The target was a DUF134 domain-containing protein from Archaea.

Target sequence: MHRRRKGGRGRFPIQPRIGRKPRAEKMTPDPSGTQEPIHIDLAETEVLRLVDLEGLYQEQAGRAMGVSRGTIWRLLASAREKVTRSIYEGRPLVVGFPLEEDT

Starting antibody Fv, numbered sequentially along each chain: VH: QVQLQQSGPRLVRPSQTLSLTCAISGDSVSNSDFAWSWIRQSPSRGLEWLGRTLYISVWLNDYAVSVKSRITVNPDTSRNQFTLQLNSVTPEDTALYYCAREERIKGGSKSHYIDYWGQGTLVTVSS VL: QSALTQPASVSGSPGQSITISCTGTSSDISGSMYVNWYQQHPDKAPKVLLYEDKKRASGVSSRFSGSKSGNTASLTISGLQAEDQADYHCSSDLEDGTAVFGGGTKLTVL

A model of the two together, with the target as the first chain:
């Protein structure tokens, strides 16, 4: 789910370790705003669990997931934004695999 | 009541691996509310925290920088114990070794403190 | 290598109060800034007294109190008693999740 900063272009990316999948597959707001879902992937939910629920430092979360601290920083920022946007825009939060799209 | 019982050799030759075992009763090494650590004490350096193992749906190991290249802490869930392995020892590794349980304080504080200590094992590294 | 500095020794008379300091630098002390205190009698393992700067562990007398100002944590023992004669250690977490101890302080009760 991340790329190495240097020398790793075009190689097999290292996938983060996911220690526990979330129980929820979808969070539905009430009242509902727009219906366009926000997708949060398993790496993003795992970083929230490790840092915000388990209380780890980001460097510890990196060791637990097998990724760099920089990757943790980006995942955490993205995950927190997605949760916050779901709340403020009243959009469903859909938990699952990363979408395999043209990113 | 939680008890930590240490075992292992008391004399180790230089360049060999120091191996100690801590058996846990009254709790589980996989209990995610706690972490399991090794600390040593010597007259010249006082108490030194060496490393820990922690289960939070994955196993996490943290090691002090001073020993990071030589240390391994391994949990064993089937025997409910955890081990210290310290490679390439020198006489500077002579110390009283303790295993310990760390209470994890979650949320904003992110702090740990040791609430149970093993009995201690004096390990001498000499020829 | 300790990031926490303690005096090597302190002394006091029964009934007095004494204070033991534990000083670190902000670069070595994680954002937690929390300090733990341990008591160690001769030939025994340490025992936790205070955690998170000032919270007393179960069974610890209210004669033991903690405070922190800037990068210095303090353990105060009031109403000093003979059984308080022991070594006292402070510890803190680092930002990488590891921990450090201070050098320890020997308390003598005269």
């Amino acid at each position: 789910m991340h790329r190495r900063r240097k020398g790793g272009r075009g190689r097999f990316p290292i996938q983060p370790r996911i220690g526990r999948k979330p129980r929820a597959e979808k969070m539905t707001p009430d009242p509902s705003g727009t219906q366009e879902p926000i997708h949060i992937d398993l790496a993003e939910t795992e970083v929230l669990r490790l840092v915000d629920l388990e209380g780890l430092y980001q460097e510890q979360a990196g060791r637990a997931m097998g990724v760099s601290r920089g990757t943790i920083w980006r995942l955490l920022a993205s995950a927190r934004e997605k949760v916050t946007r779901s709340i403020y825009e009243g959009r469903p939060l859909v938990v699952g695999f990363p979408l395999e799209e043209d990113t | 009541q939680v008890q930590l019982q240490q075992s292992g050799p008391r004399l180790v030759r230089p360049s060999q691996t120091l191996s100690l075992t801590c058996a846990i009763s009254g709790d589980s090494v996989s209990n995610s509310d706690f972490a399991w650590s090794w600390i040593r004490q010597s007259p010249s350096r006082g108490l030194e925290w060496l490393g820990r193992t922690l289960y939070i749906s994955v196993w996490l190991n943290d090691y002090a920088v001073s020993v990071k290249s030589r240390i391994t802490v391994n949990p064993d869930t089937s025997r409910n114990q955890f081990t210290l392995q310290l490679n390439s020892v020198t006489p500077e590794d002579t110390a009283l070794y303790y295993c310990a349980r760390e209470e994890r304080i979650k949320g904003g504080s992110k702090s740990h403190y040791i609430d149970y200590w093993g009995q201690g094992t004096l390990v001498t590294v000499s020829s | 290598q300790s990031a926490l500095t303690q005096p090597a020794s302190v002394s006091g008379s029964p009934g007095q109060s004494i204070t033991i300091s534990c000083t670190g630098t902000s670069s070595d002390i994680s954002g937690s800034m929390y300090v733990n205190w341990y008591q160690q009698h001769p030939d025994k393992a340490p025992k936790v007294l205070l955690y998170e700067d000032k919270k007393r562990a179960s069974g610890v007398s209210s004669r033991f109190s903690g405070s922190k100002s800037g990068n210095t944590a303090s353990l105060t023992i009031s109403g000093l008693q003979a059984e308080d004669q022991a070594d006292y250690h402070c510890s803190s977490d680092l930002e990488d999740g590891t921990a450090v101890f201070g050098g320890g302080t020997k308390l003598t009760v005269l």

All structures and binding outcomes described here were predicted computationally, and none was measured.

The first candidate, heavy-chain R104E, was predicted to diminish binding relative to the starting design, which remained the reference. In CDR-H3, Arg104 had formed a salt bridge with target Glu54 and a hydrogen bond to its backbone. Glutamate kept neither, probably because it brought a negative charge toward an acidic partner. Heavy-chain Lys110 also lost its hydrogen bond to the backbone of target Leu56.

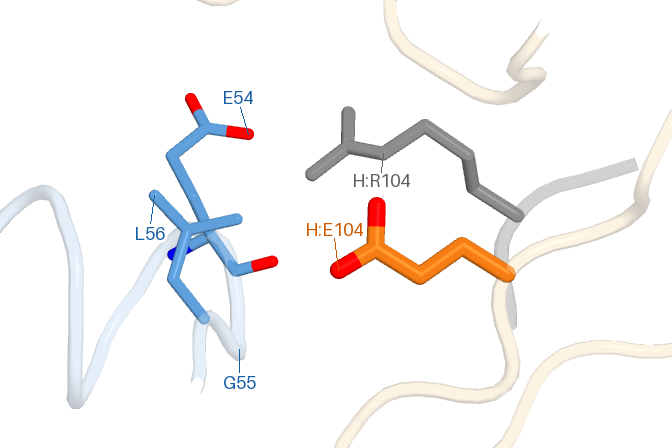
Heavy-chain R104E is shown with the old side chain in gray, the new one in orange, and target Glu54, Gly55 and Leu56 in blue. Here and below, any dashes link polar atoms that lie close in one sampled model; the text follows the consensus of the predictions, so the two can differ.

Light-chain Y34P, in CDR-L1, was predicted to boost binding and became the reference. Tyr34 had made no stable contact and proline only grazed target Tyr57, suggesting an indirect effect. Light-chain Asp93 gained a hydrogen bond to target Tyr57, light-chain Asp96 packed against target Glu59, and heavy-chain Lys106 against target Glu54, although heavy-chain Ile56 and Lys110 lost some contacts.

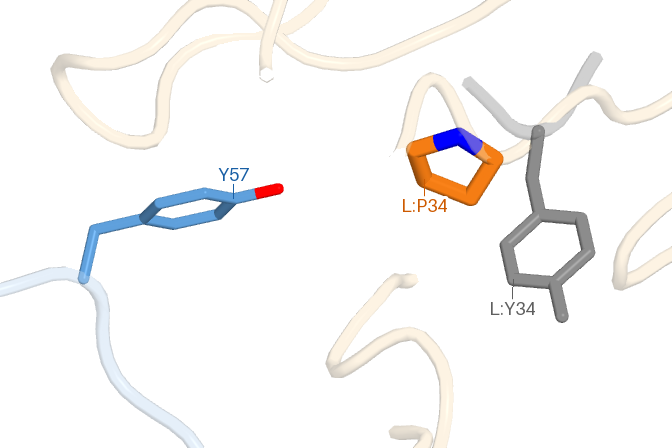
Light-chain Y34P is shown beside target Tyr57.

Combining heavy-chain I56L with light-chain D96E diminished predicted binding. The new CDR-H2 leucine still lay against target Glu54 and Leu56, but lacked the backbone hydrogen bond to target Arg49. In CDR-L3, the longer glutamate gave up the packing on target Glu59 and the backbone hydrogen bond to target Arg63. Heavy-chain Asp62 also came close to the like-charged target Glu59. Either substitution could have been responsible, and neither was kept.

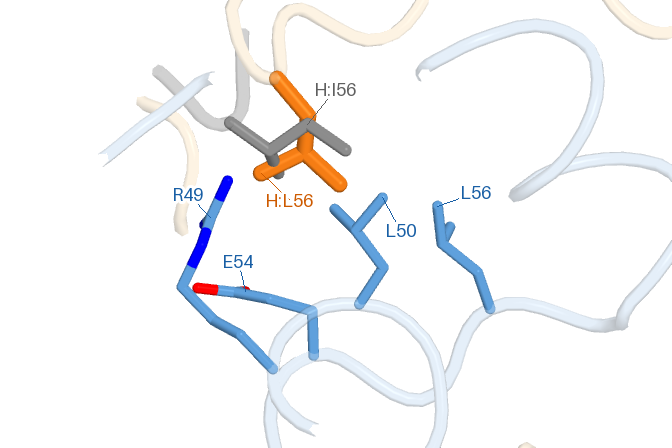
Heavy-chain I56L is shown with target Arg49, Leu50, Glu54 and Leu56.

Heavy-chain I56K was predicted to diminish binding sharply. The complex could not be modelled reliably, so the contacts of the lysine were unknown. Isoleucine had rested against target Glu54 and Leu56, and a long, charged side chain may have been a poor fit for this packing role despite the nearby acid.

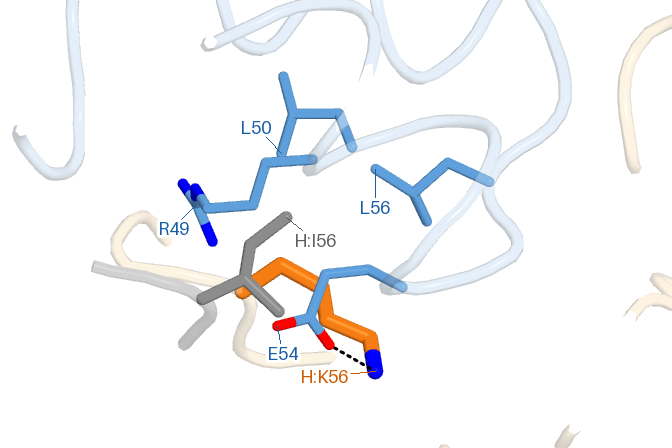
Heavy-chain I56K is shown with target Arg49, Leu50, Glu54 and Leu56.

A candidate carrying heavy-chain L54F/I56V/I114V and light-chain E95D was predicted to boost binding and replaced the reference. In CDR-H2, Phe54 reached target Leu56 and Gln60, where leucine had made no lasting contact. Heavy-chain Val56 preserved the packing of isoleucine without its backbone hydrogen bond to target Arg49, which now bonded to heavy-chain Ser57. Heavy-chain Val58 and Asn61 engaged target Ala64 and Arg63, respectively, while heavy-chain Arg104 lost its salt bridge. Heavy-chain Val114 stayed off the target, and light-chain Asp95 only brushed it. The larger aromatic surface of Phe54 was a plausible contributor, but no substitution was tested alone.

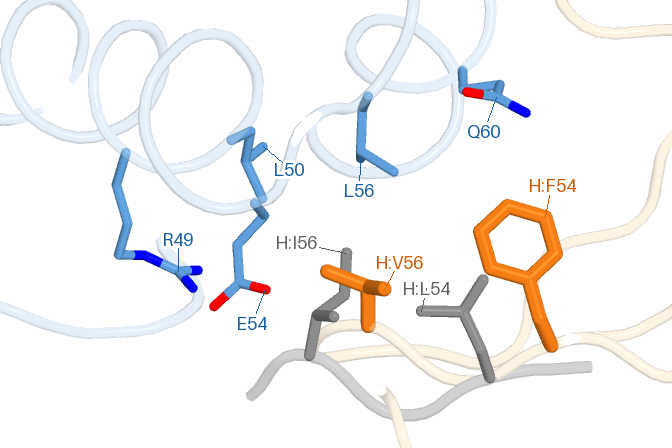
Heavy-chain L54F/I56V is shown with target Arg49, Leu50, Glu54, Leu56 and Gln60.

Predicted binding was diminished by heavy-chain G107S/K110F together with light-chain D93V/G97V. In CDR-H3, Lys110 had lain along target Gly55, Leu56 and Tyr57 and hydrogen-bonded to the backbone of target Val51. Phenylalanine, whose side chain has no such donor, retained only packing on Tyr57. Light-chain Val93 lost both the hydrogen bond and the packing that aspartate had made with that tyrosine. Light-chain Val97 gained contact with target Gln60, and heavy-chain Ser107 made none. The lost polar interactions probably outweighed the gains, and the reference was retained.

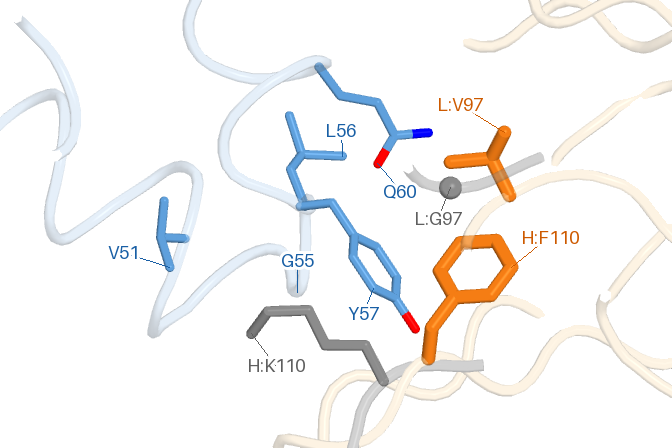
Heavy-chain K110F and light-chain G97V are shown with target Val51, Gly55, Leu56, Tyr57 and Gln60.

Heavy-chain L60Y/R104K greatly diminished predicted binding, and no dependable binding geometry emerged. In the reference, Leu60 of CDR-H2 packed against target Arg63 and Ala64, while heavy-chain Arg104 hydrogen-bonded to the backbone of target Glu54. Tyrosine may have been too bulky, or lysine unable to reproduce the bonding geometry of arginine, but these possibilities could not be separated.

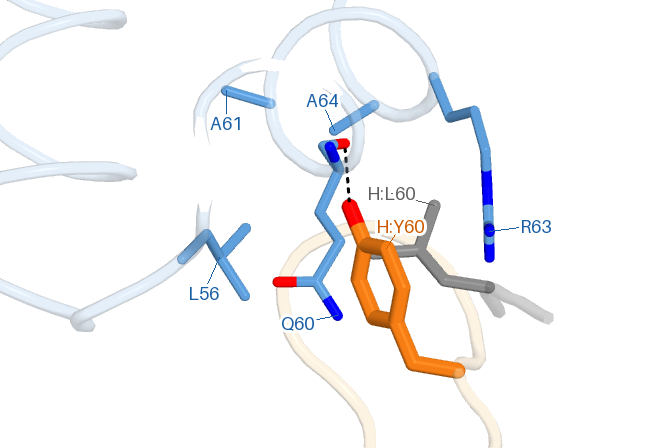
Heavy-chain L60Y is shown with target Leu56, Gln60, Ala61, Arg63 and Ala64.

Heavy-chain S32T left predicted binding essentially unchanged and was not carried forward. Neither serine nor threonine at this CDR-H1 position engaged the target, so the added methyl group apparently had nothing to act on.

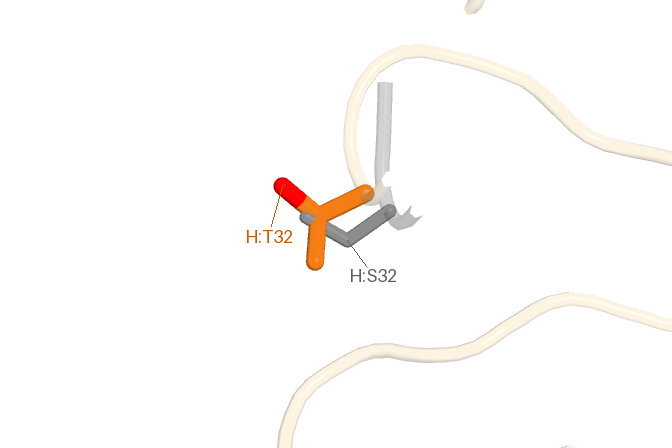
Heavy-chain S32T is shown, with no target residue close enough to be drawn.

Light-chain S30V was predicted to have little effect on binding, and the reference stood. Ser30 in CDR-L1 had only skimmed target Tyr57, and valine made no persistent contact, consistent with a peripheral position.

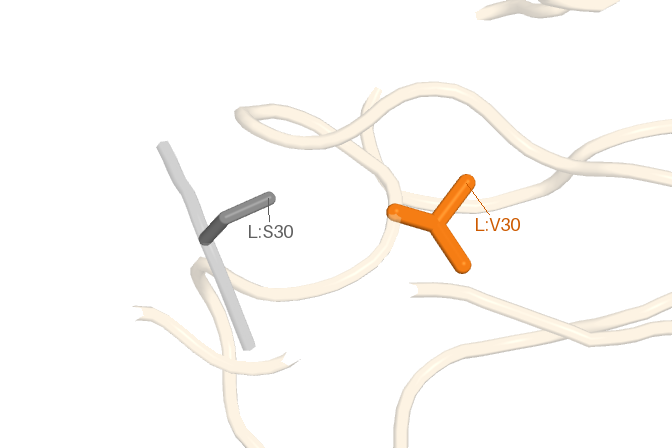
Light-chain S30V is shown with the old binder laid onto the new pose and no target residue near enough to draw.

With heavy-chain S57N, predicted binding was diminished. Asparagine kept the hydrogen bond from CDR-H2 to target Arg49 and added packing on target Arg20. However, heavy-chain Val56 lost contact with target Leu56, and heavy-chain His112 with target Tyr57. The larger side chain may have altered how the loops were seated, although the contacts gave no definite cause.

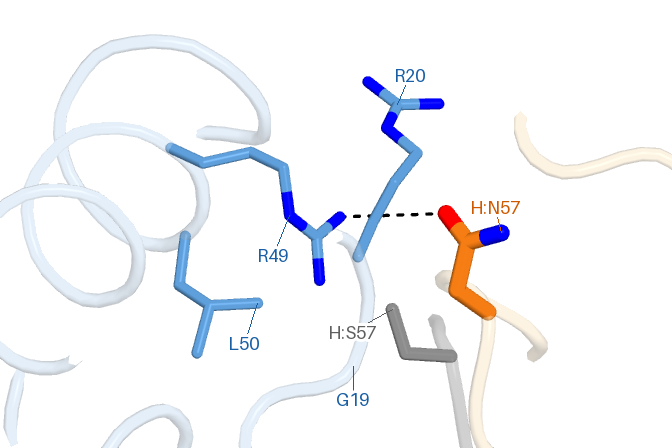
Heavy-chain S57N is shown with target Gly19, Arg20, Arg49 and Leu50.

Heavy-chain S57D paired with light-chain I29L was predicted to bind about as well as the reference and was not adopted. Aspartate formed a salt bridge with target Arg49 and packed against target Gly19, but also sat near target Glu46, so attraction and repulsion may have roughly cancelled. Light-chain position 29 had no stable contact before or after.

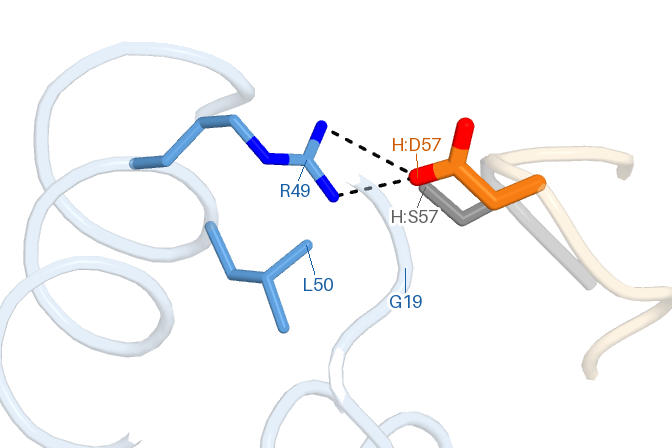
Heavy-chain S57D is shown with target Gly19, Arg49 and Leu50.

The candidate combining heavy-chain L60E with light-chain D93T/D95S/G97K was predicted to diminish binding substantially. Heavy-chain Glu60 exchanged the packing of leucine on target Arg63 and Ala64 for a salt bridge with Arg63 and contact with target Gln60. The antibody shifted, and heavy-chain Asn61 and Asp62 lost their own interactions with that arginine. In the light chain, Thr93 no longer held target Tyr57, Lys97 engaged it, and Ser95 remained marginal. The new salt bridge thus appeared to displace an existing network, although the decline could not be assigned to one substitution.

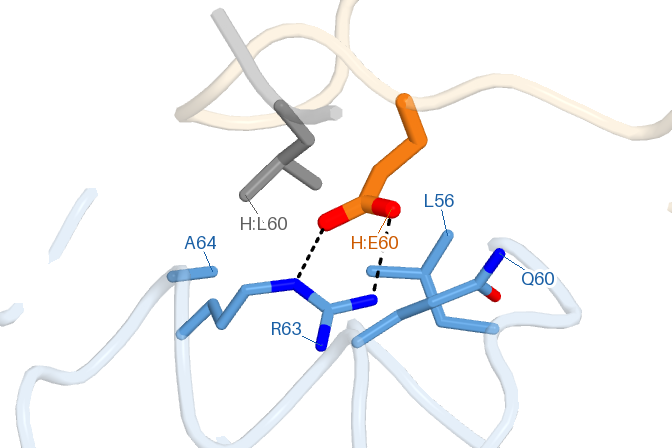
Heavy-chain L60E is shown with target Leu56, Gln60, Arg63 and Ala64.

Heavy-chain S111G with light-chain M33N boosted predicted binding, and both passed into the reference. Heavy-chain position 111 only grazed target Tyr57 in either form, and light-chain position 33 stayed out of contact. Elsewhere in CDR-H3, Arg104 regained its salt bridge with target Glu54, and Gly107 formed a backbone-to-backbone hydrogen bond with target Leu53. Target Tyr57 lost its hydrogen bond to the backbone of heavy-chain Lys110 and its packing with heavy-chain His112. Glycine may have let the loop settle differently, but its contribution was not isolated.

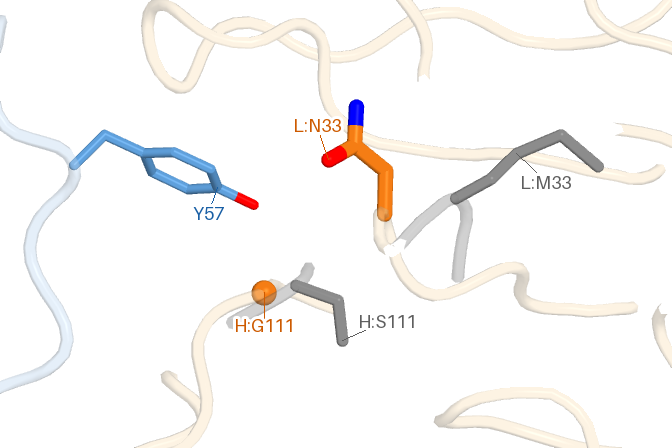
Heavy-chain S111G and light-chain M33N are shown with target Tyr57.

No appreciable change in binding was predicted for light-chain S32K/P34G, which was set aside. Position 32 of CDR-L1 remained out of contact, and glycine removed only the faint touch of Pro34 on target Tyr57. The earlier benefit of Y34P may therefore have come more from removing tyrosine than from introducing proline.

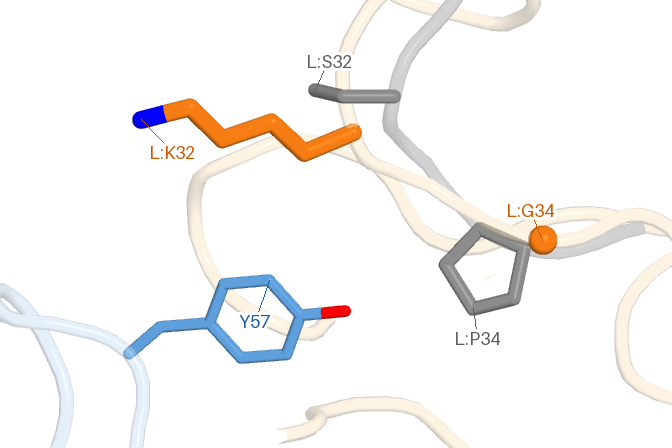
Light-chain S32K/P34G is shown with target Tyr57.

Light-chain K54S, in CDR-L2, was about neutral for predicted binding and was not retained. Neither residue made a stable contact. Heavy-chain Lys110 lost its hydrogen bond to target Val51 and its packing on target Leu56, suggesting that those particular contacts were not indispensable.

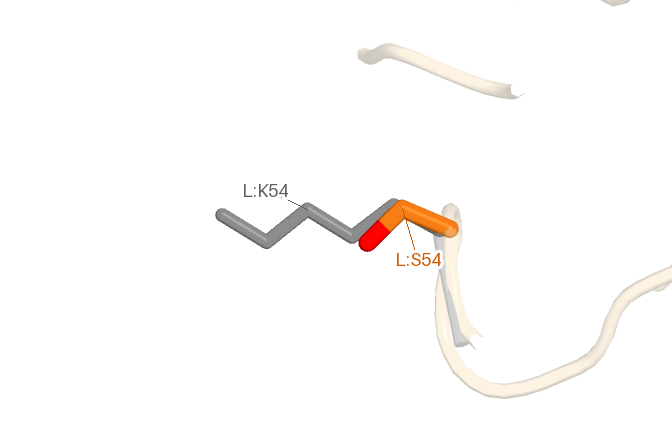
Light-chain K54S is shown, with no target residue within drawing distance.

Heavy-chain F54H/K106Y was predicted to diminish binding markedly. The smaller, more polar histidine scarcely reached target Leu56, against which phenylalanine had packed. In CDR-H3, tyrosine lost the contact of Lys106 with target Glu54 and only brushed target Leu53. The backbone bond between heavy-chain Gly107 and target Leu53 disappeared, as did the hold of light-chain Asp93 on target Tyr57. Poorer packing at either substituted position could have started these losses.

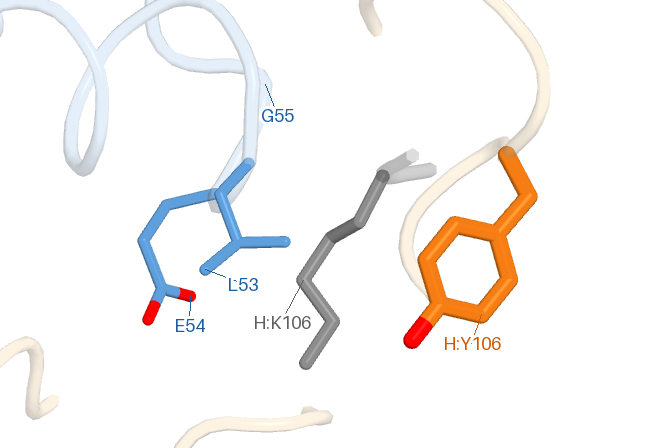
Heavy-chain K106Y is shown with target Leu53, Glu54 and Gly55.

Heavy-chain G108P with light-chain S30D/G31L/P34H left predicted binding at about the level of the reference, which was kept. Proline has no backbone amide hydrogen and restricts loop shape, either of which could explain the loss of the backbone hydrogen bond between Gly108 of CDR-H3 and target Asp52. None of the new light-chain residues engaged the target, and the contacts did not reveal why the loss was tolerated.

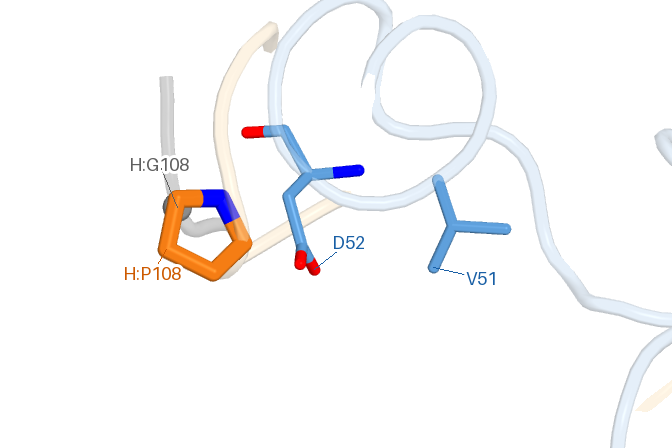
Heavy-chain G108P is shown with target Val51 and Asp52.

The best design overall carried heavy-chain L54F/I56V/S111G/I114V and light-chain M33N/Y34P/E95D. Together these substitutions were predicted to boost binding greatly over the starting design, with moderate confidence in the modelled interface.

Final sequence: VH: QVQLQQSGPRLVRPSQTLSLTCAISGDSVSNSDFAWSWIRQSPSRGLEWLGRTFYVSVWLNDYAVSVKSRITVNPDTSRNQFTLQLNSVTPEDTALYYCAREERIKGGSKGHYVDYWGQGTLVTVSS VL: QSALTQPASVSGSPGQSITISCTGTSSDISGSNPVNWYQQHPDKAPKVLLYEDKKRASGVSSRFSGSKSGNTASLTISGLQAEDQADYHCSSDLDDGTAVFGGGTKLTVL

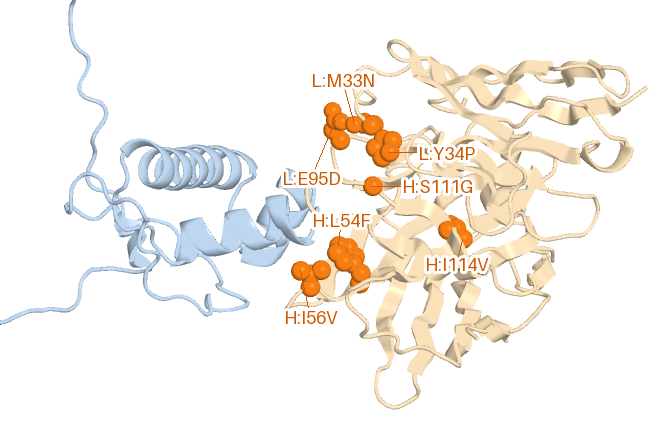
The final complex is shown with the target in pale blue, the binder in pale orange, and side chains that differ from the start as orange spheres.

Taken together, the predictions favored a binder that covered the target from Arg49 to Ala64, mainly through CDR-H2 and CDR-H3. In CDR-H2 they favored hydrophobic packing: Phe54 on target Leu56, a compact, beta-branched residue at position 56 against target Glu54, Val58 on target Ala64, and Leu60 on target Arg63 and Ala64. Polar contacts bordered this patch, with the small heavy-chain Ser57 bonding to target Arg49, and the heavy-chain Asn61 backbone and framework Asp62 holding target Arg63.

In CDR-H3, the predictions favored the long, basic Arg104 and Lys106 beside target Glu54, Lys110 along target Gly55 to Tyr57, and a glycine-rich loop whose backbone could pair with that of the target. The light chain contributed through short acidic residues, Asp93 at target Tyr57 and Asp96 at target Glu59. CDR-L1 tolerated varied substitutions and fared better without tyrosine at position 34.

The clearest changes to avoid, each tested alone, were glutamate at heavy-chain position 104, lysine at heavy-chain position 56 and asparagine at heavy-chain position 57. Replacing heavy-chain Phe54, Leu60, Lys106 or Lys110, or light-chain Asp93 or Asp96, also accompanied diminished predicted binding, though only in combined substitutions. An added salt bridge was not enough to improve a candidate when it came with a nearby like charge or the loss of established contacts.